# Design review: a minibinder against FlgN

The binder covers a long, mostly helical surface of the flagellar protein FlgN from Hydrogenimonas, where nonpolar side chains lie among charged ones. It is a 66-residue minibinder that meets this surface with two helices.

Target sequence: MRMLKEYLDKAIEALNRLIELTQMDIDDIKVAKHPEMFERVKEKEEMIEKFESHKALIDREILKIAQAKPGSSLEDLLDEEMQERLAQLRTKLEELQEINRHYARFVITVGEFYNELYEEMFPVEKDGYTGRNTKLAALIEVRV

Starting binder: KKKKKKAALKRFKKSYEKFLKFFEELKEESEKDDDDDSEEVVLAKFIDVVAIFMRAVLLFISFLFQ

Computed backbone of the complex, before any changes:
């Protein structure tokens, strides 16, 4: 039970940080502060990993508690404090998905703007190129 | 170089639409079943897909602005 509380707190902390980082990305993309966004990618990935590993620990602890009292519902096994933390976790996850969805929309919009500017300078017909994963693997060469 | 970023944008837009569709499907699955076991499965799927979606955005950002 004490371990479950700690894992829940850490998972919620990771979600809160991801929300904060994503809001910062939204603010930065609006004013074209791209270097800050690029630098933030590593911290966001680290927080996703932190969330995922603590979620796995949470699931494991809940399974242990349920196996100790077979037939009992989760609501009967967890005190009010743990139930509040689980509700908070769900709320933060939904908030994170919503803000990440908004961020992705901004990223697409910016990409479309650059795409239109390029086509205006170099008009081309639709070329029908079919993507292969080689574009990400072969072309993730850093150019600053 | 710009042609490659244009192709990457096109693929990311397709992925974005797939993610939105999948989240809508998860919402429908949750509304169809009300038992606790079904809700736990839907939540687990939601968590997994949120993480995948965030990573897809991070990968695209890394490619776009490098």
């Amino acid at each position: 039970m004490r371990m479950l509380k700690e894992y829940l707190d850490k998972a919620i902390e990771a979600l809160n940080r991801l929300i904060e980082l994503t809001q910062m990305d939204i603010d930065d993309i609006k004013v074209a502060k791209h270097p800050e966004m690029f630098e933030r990618v590593k911290e966001k990935e680290e927080m996703i990993e932190k969330f995922e590993s603590h979620k796995a620990l949470i699931d494991r602890e809940i399974l242990k508690i349920a196996q100790a009292k077979p037939g009992s519902s989760l609501e009967d096994l967890l005190d009010e404090e743990m139930q509040e933390r689980l509700a908070q976790l769900r709320t933060k996850l939904e908030e994170l998905q919503e803000i990440n969805r908004h961020y992705a929309r901004f990223v697409i919009t910016v990409g479309e703007f650059y795409n239109e500017l390029y086509e205006e300078m170099f008009p081309v017909e639709k070329d029908g190129y079919t993507g292969r994963n080689t574009k990400l693997a072969a072309l993730i060469e850093v150019r600053v | 170089k710009k042609k490659k970023k244009k192709a990457a944008l096109k693929r990311f837009k397709k992925s974005y639409e797939k993610f939105l569709k999948f989240f809508e499907e998860l919402k429908e699955e949750s509304e169809k079943d009300d038992d606790d076991d079904s809700e736990e499965v839907v939540l687990a799927k939601f968590i997994d897909v949120v993480a995948i979606f965030m990573r897809a955005v991070l990968l695209f950002i890394s490619f776009l602005f490098q």

All structures and binding outcomes here are computed, not measured. Each candidate carries several swaps in the binder and is compared with the parent, the best design up to that point.

## Helix 2, from tip to base

Flagging L58D with S62L: predicted tighter than the starting design. Binder D58 still lies against target V41 and K44 and adds a salt bridge to K44, although it sits near the like-charged target D25. L62 packs on target F38 and V41, which serine only grazed. Either gain could matter, and the pose also shifts. This candidate becomes the parent.

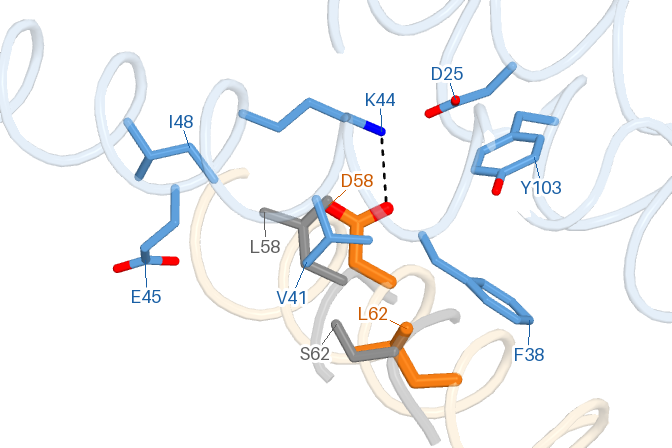
L58D and S62L near target D25, F38, V41 and K44, with old side chains gray, new ones orange and target residues blue. Throughout, dashed lines are the polar contacts of just the one model drawn; the text goes by what most predictions agree on, which may be fewer bonds.

Taken together, F46Y, I47V and F53R appear to disfavor binding strongly in the model. In the parent, binder F46 covers target L93, E94 and Q97, I47 meets target F51, K55 and L93, and F53 lies on target R101 and A104. An arginine beside R101 could be repelled, but no reliable pose emerges to test this. The parent stays.

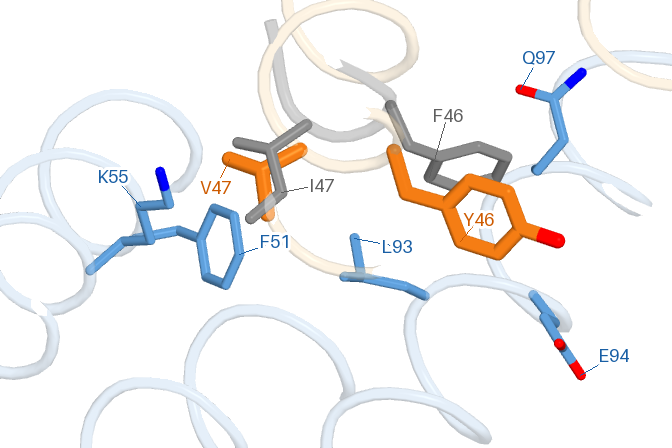
I47V and F46Y with target F51, K55, L93, E94 and Q97.

E40L, M54V and L64Y strengthen predicted binding. Binder L40 replaces an acid near target D59 with nonpolar packing on target L74. V54 keeps methionine's contacts with target I48, L96 and N100. Y64 stays on target G111 and adds hydrogen bonds to its backbone and to target N115. Relieved repulsion and new polar bonds plausibly both help. All three swaps are carried forward.

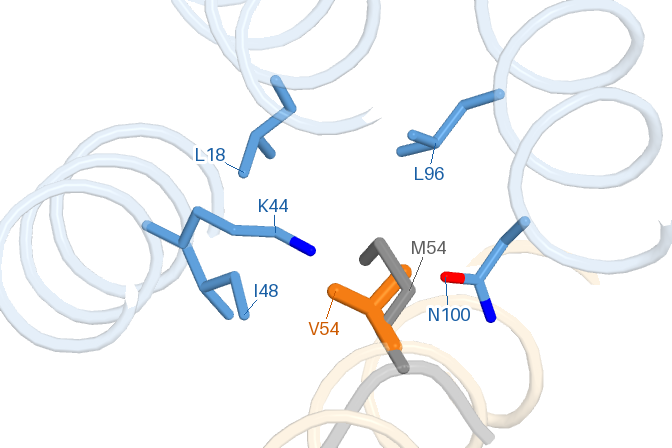
M54V with target I48, L96 and N100.

Modeling suggests that with A7K and I61V the binder retains its affinity. Binder position 7 makes no steady contact either way. The shorter V61 loses target M37 but keeps F38 and V107, while binder F65 gains target I29, perhaps an even trade. The parent is unchanged.

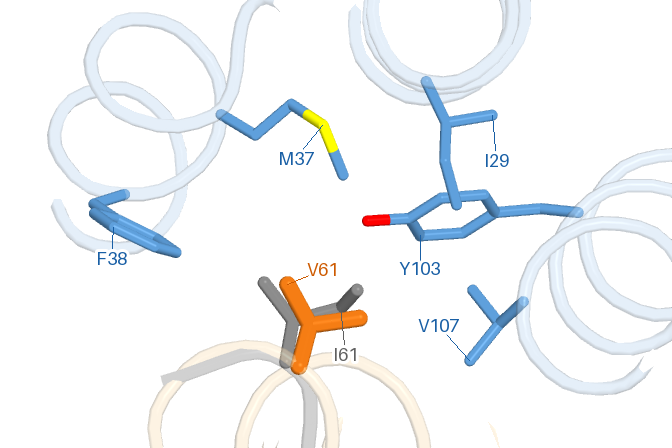
I61V with target I29, M37, F38 and V107.

## Side chains facing the two sides of the site

Flagging F23M, I47L, D58H and F60M: probably far looser than the parent, by prediction. Binder H58 exchanges the salt bridge to target K44 for a hydrogen bond to target E45, and M60 only brushes target V107, where phenylalanine packed. M23 keeps target Q97, and L47 adds target L89. Lost pairing and thinner aromatic packing may outweigh the additions. None is kept.

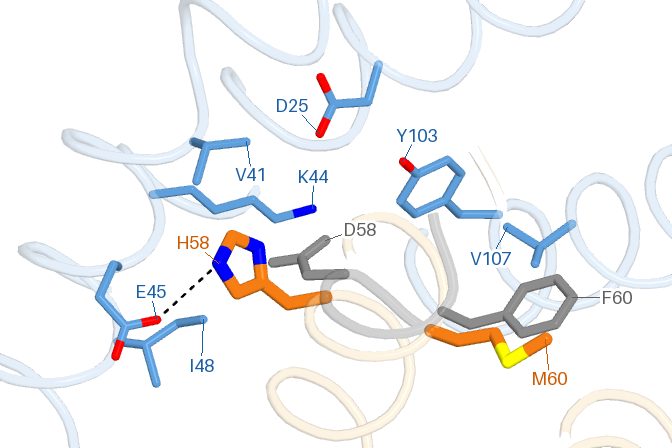
D58H and F60M with target V41, K44, E45 and V107.

As a set, K6H, V50Y, D58Y and L62W are expected to disfavor binding heavily. They remove the binder groups that pair with target E119 and K44. They also put large rings where V50 meets target L96 and Q97 and L62 meets target F38 and V41. Crowding is plausible, though the model cannot place this binder confidently. The parent stands.

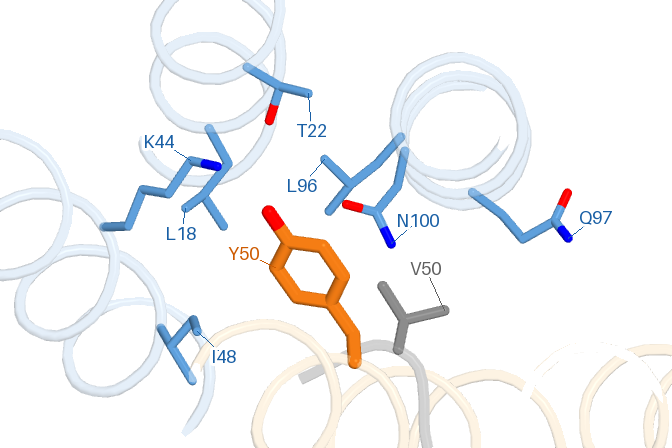
V50Y with target I48, L96, Q97 and N100.

Y16Q, I47K and R55L greatly weaken predicted binding and are dropped. In the parent, binder Y16 lies across target R101, A104 and I108, and R55 pairs with target E45 and E52. Both the ring and that charge disappear, while I47K brings a positive charge toward target K55 and its nonpolar neighbors. With no dependable pose, these remain suspected causes.

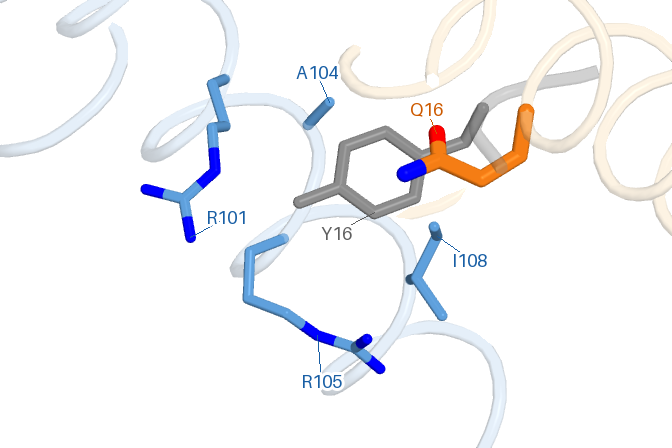
Y16Q, laid onto the parent's pose, with target R101, A104, R105 and I108.

With Y16F, F53Y, L62M and Y64R, modeling suggests a large loss of affinity. Binder Y16 gives up the hydroxyl that can bond to the backbone of target R101, and Y64 loses the phenol that serves target G111 and N115. F53 gains a hydroxyl near target A104, and L62 becomes more flexible. The pose is too uncertain to separate these effects, and the parent remains.

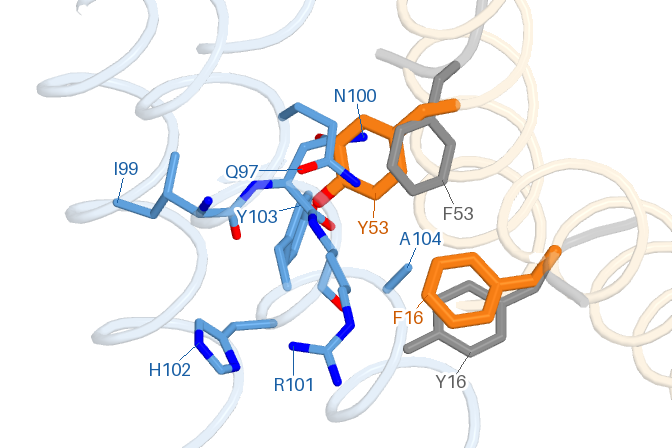
F53Y and Y16F, laid onto the parent's pose, with target N100, R101 and A104.

Flagging F46L, A51L, D58S and Q66N: predicted to be about level with the parent, which stays. Binder L46 moves from target L93, E94 and Q97 to R90, and S58 loses target K44. Meanwhile L51 packs on target I48 and F51, and N66 keeps target F38. Gains may offset losses, so neither F46 nor the K44 salt bridge seems indispensable.

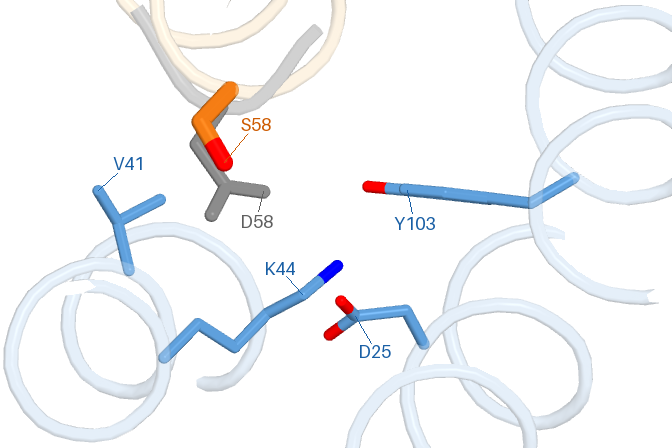
D58S with target D25, V41 and K44.

Together, F23L and F65W appear to disfavor binding sharply in the prediction. Binder L23 still touches target Q97. W65 keeps target H34, F38, V110 and Y114, adding V107 and a hydrogen bond to H34. The contacts do not explain the loss. Neither swap is kept.

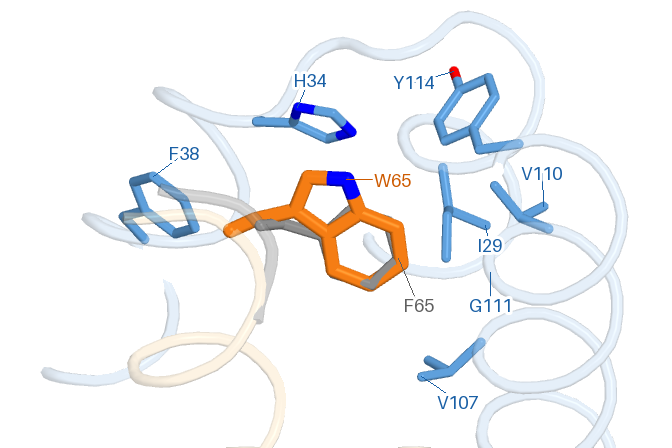
F65W with target H34, F38, V107, V110 and Y114.

## Helix 1 and the middle of helix 2

K6E, L43A and F53K weaken modeled binding by a wide margin. Binder K6 pairs with target E119 in the parent, so glutamate would face a like charge, as would K53 beside target R101. A43 shortens the side chain resting on target R90. These are inferences from the parent, which is retained, because the candidate has no trustworthy pose.

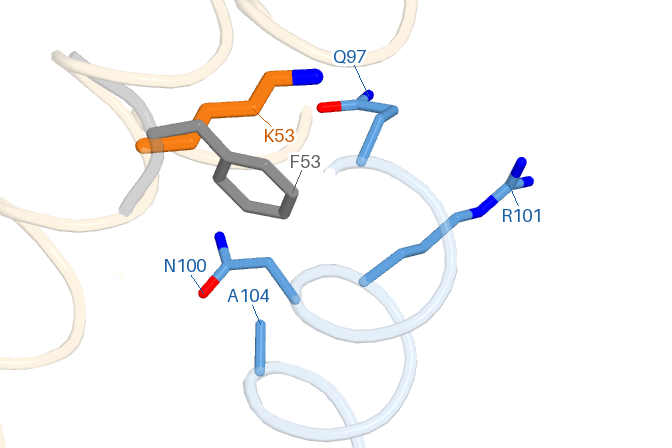
F53K with target Q97, N100, R101 and A104.

Modeling suggests that upon F12H, F23L, L43R and V54G the binder loses much of its affinity. Histidine offers target I108 a more polar partner, L23 takes a ring away from target Q97, and R43 would meet target R90. Glycine removes the side chain between target I48 and L96 and may loosen the helix. No pose is convincing, and the swaps are discarded.

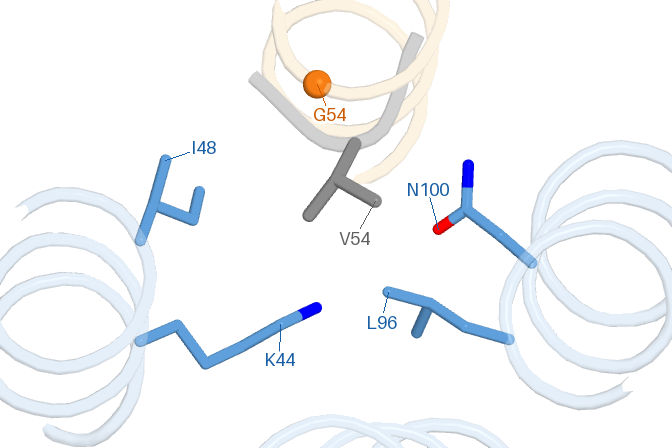
V54G, laid onto the parent's pose, with target I48, L96 and N100.

Flagging F12L, V57S and F60M: expected to be much looser than the parent, which stays. In the parent, binder F12 packs on target I108, V57 on target Y103 and A104, and F60 on target V107. Trimming all three probably thins the nonpolar cover of this target helix, although the candidate's placement is uncertain.

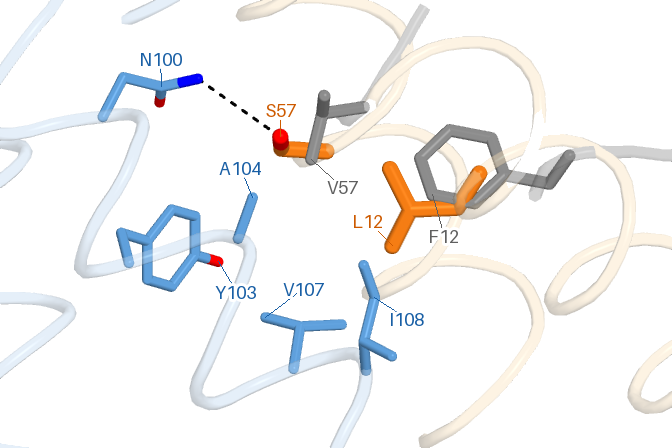
V57S and F12L with target Y103, A104, V107 and I108.

K13R, D36P and D48E appear binding-neutral in the model. Binder R13 does what lysine did, packing on target I108 and pairing with E112. P36 removes an acid near target E75 without evident benefit, and binder position 48 has no steady contact before or after. The parent is unchanged.

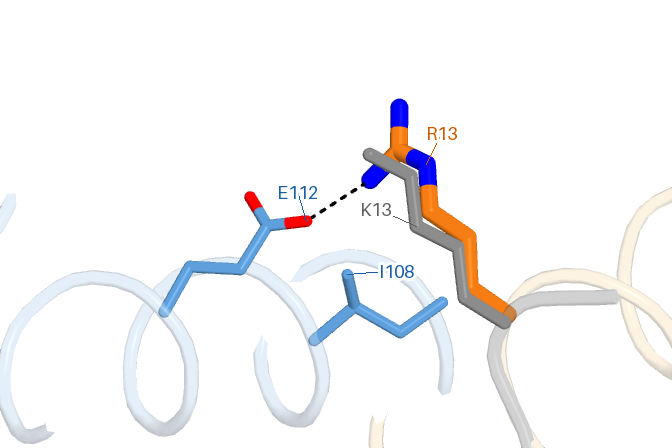
K13R with target I108 and E112.

E39Q, V42I, A51L and I61V strengthen predicted binding and are carried forward. Binder L51 packs on target I48, F51 and E52, where alanine scarcely reached the surface. V61 again loses target M37 as binder F65 gains target I29. Q39 only skims target R90, and I42 has no steady contact. L51 is the likeliest contributor, but it is never tested alone, and its earlier candidate was neutral.

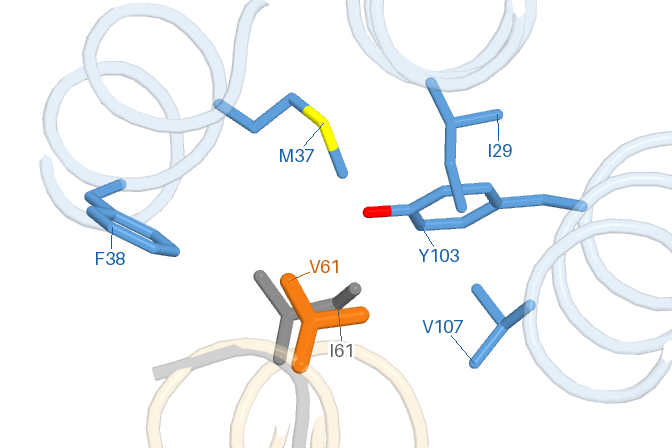
I61V with target I29, M37, F38 and V107.

With K6E, K13V, R55P and V57S, modeling suggests a steep loss of affinity. Binder E6 now faces the like-charged target E119, V13 cannot pair with target E112, and P55 loses the salt bridges to target E45 and E52. Proline may also distort helix 2. S57 gains a hydrogen bond to target N100 but leaves A104. The parent stands.

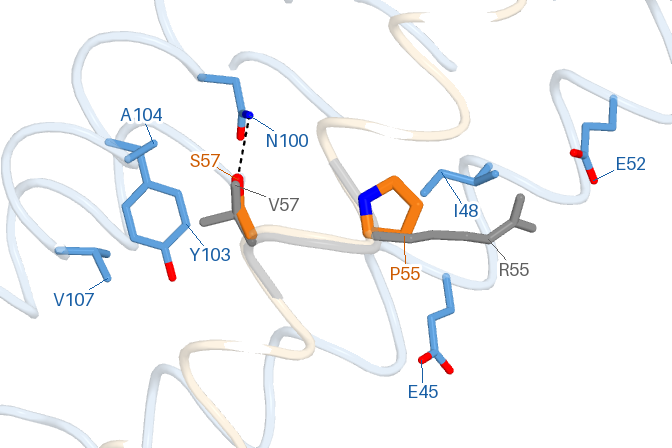
V57S and R55P with target E45, E52, N100, Y103 and A104.

## What this surface wants

The best design carries E39Q, E40L, V42I, A51L, M54V, L58D, I61V, S62L and L64Y. It is predicted to bind far better than the starting design, with a confidently modeled interface.

Final binder: KKKKKKAALKRFKKSYEKFLKFFEELKEESEKDDDDDSQLVILAKFIDVVLIFVRAVDLFVLFYFQ

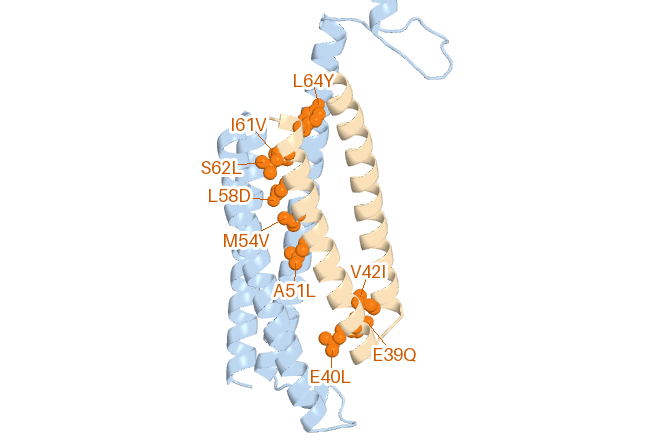
The final complex, with the target pale blue, the binder pale orange and side chains that differ from the start as orange spheres.

Since swaps always come in groups, each position's role is inferred. The predictions favor a continuous nonpolar face on helix 2: binder I47, V50, L51 and V54 against target I48, F51, L93 and L96, then V57, V61 and L62 against target Y103, V107, F38 and V41. Valine suffices at binder positions 54 and 61, and L40 extends the face to target L74.

They also favor keeping binder aromatics F12, Y16, F23, F53 and F60 along the target helix from Q97 to I108, with F65 by target H34 and F38. Tyrosine at binder position 64 offers hydrogen bonds to target G111 and N115.

Positive charges suit binder positions 6, 13 and 55, opposite target E119, E112 and the E45/E52 pair. Binder D58 complements target K44 but looks replaceable.

The predictions argue against combinations that place like charges opposite target E119, R90 or R101, put glycine, serine or proline in the middle of helix 2, or enlarge binder positions 50, 62 and 65 with bulkier rings.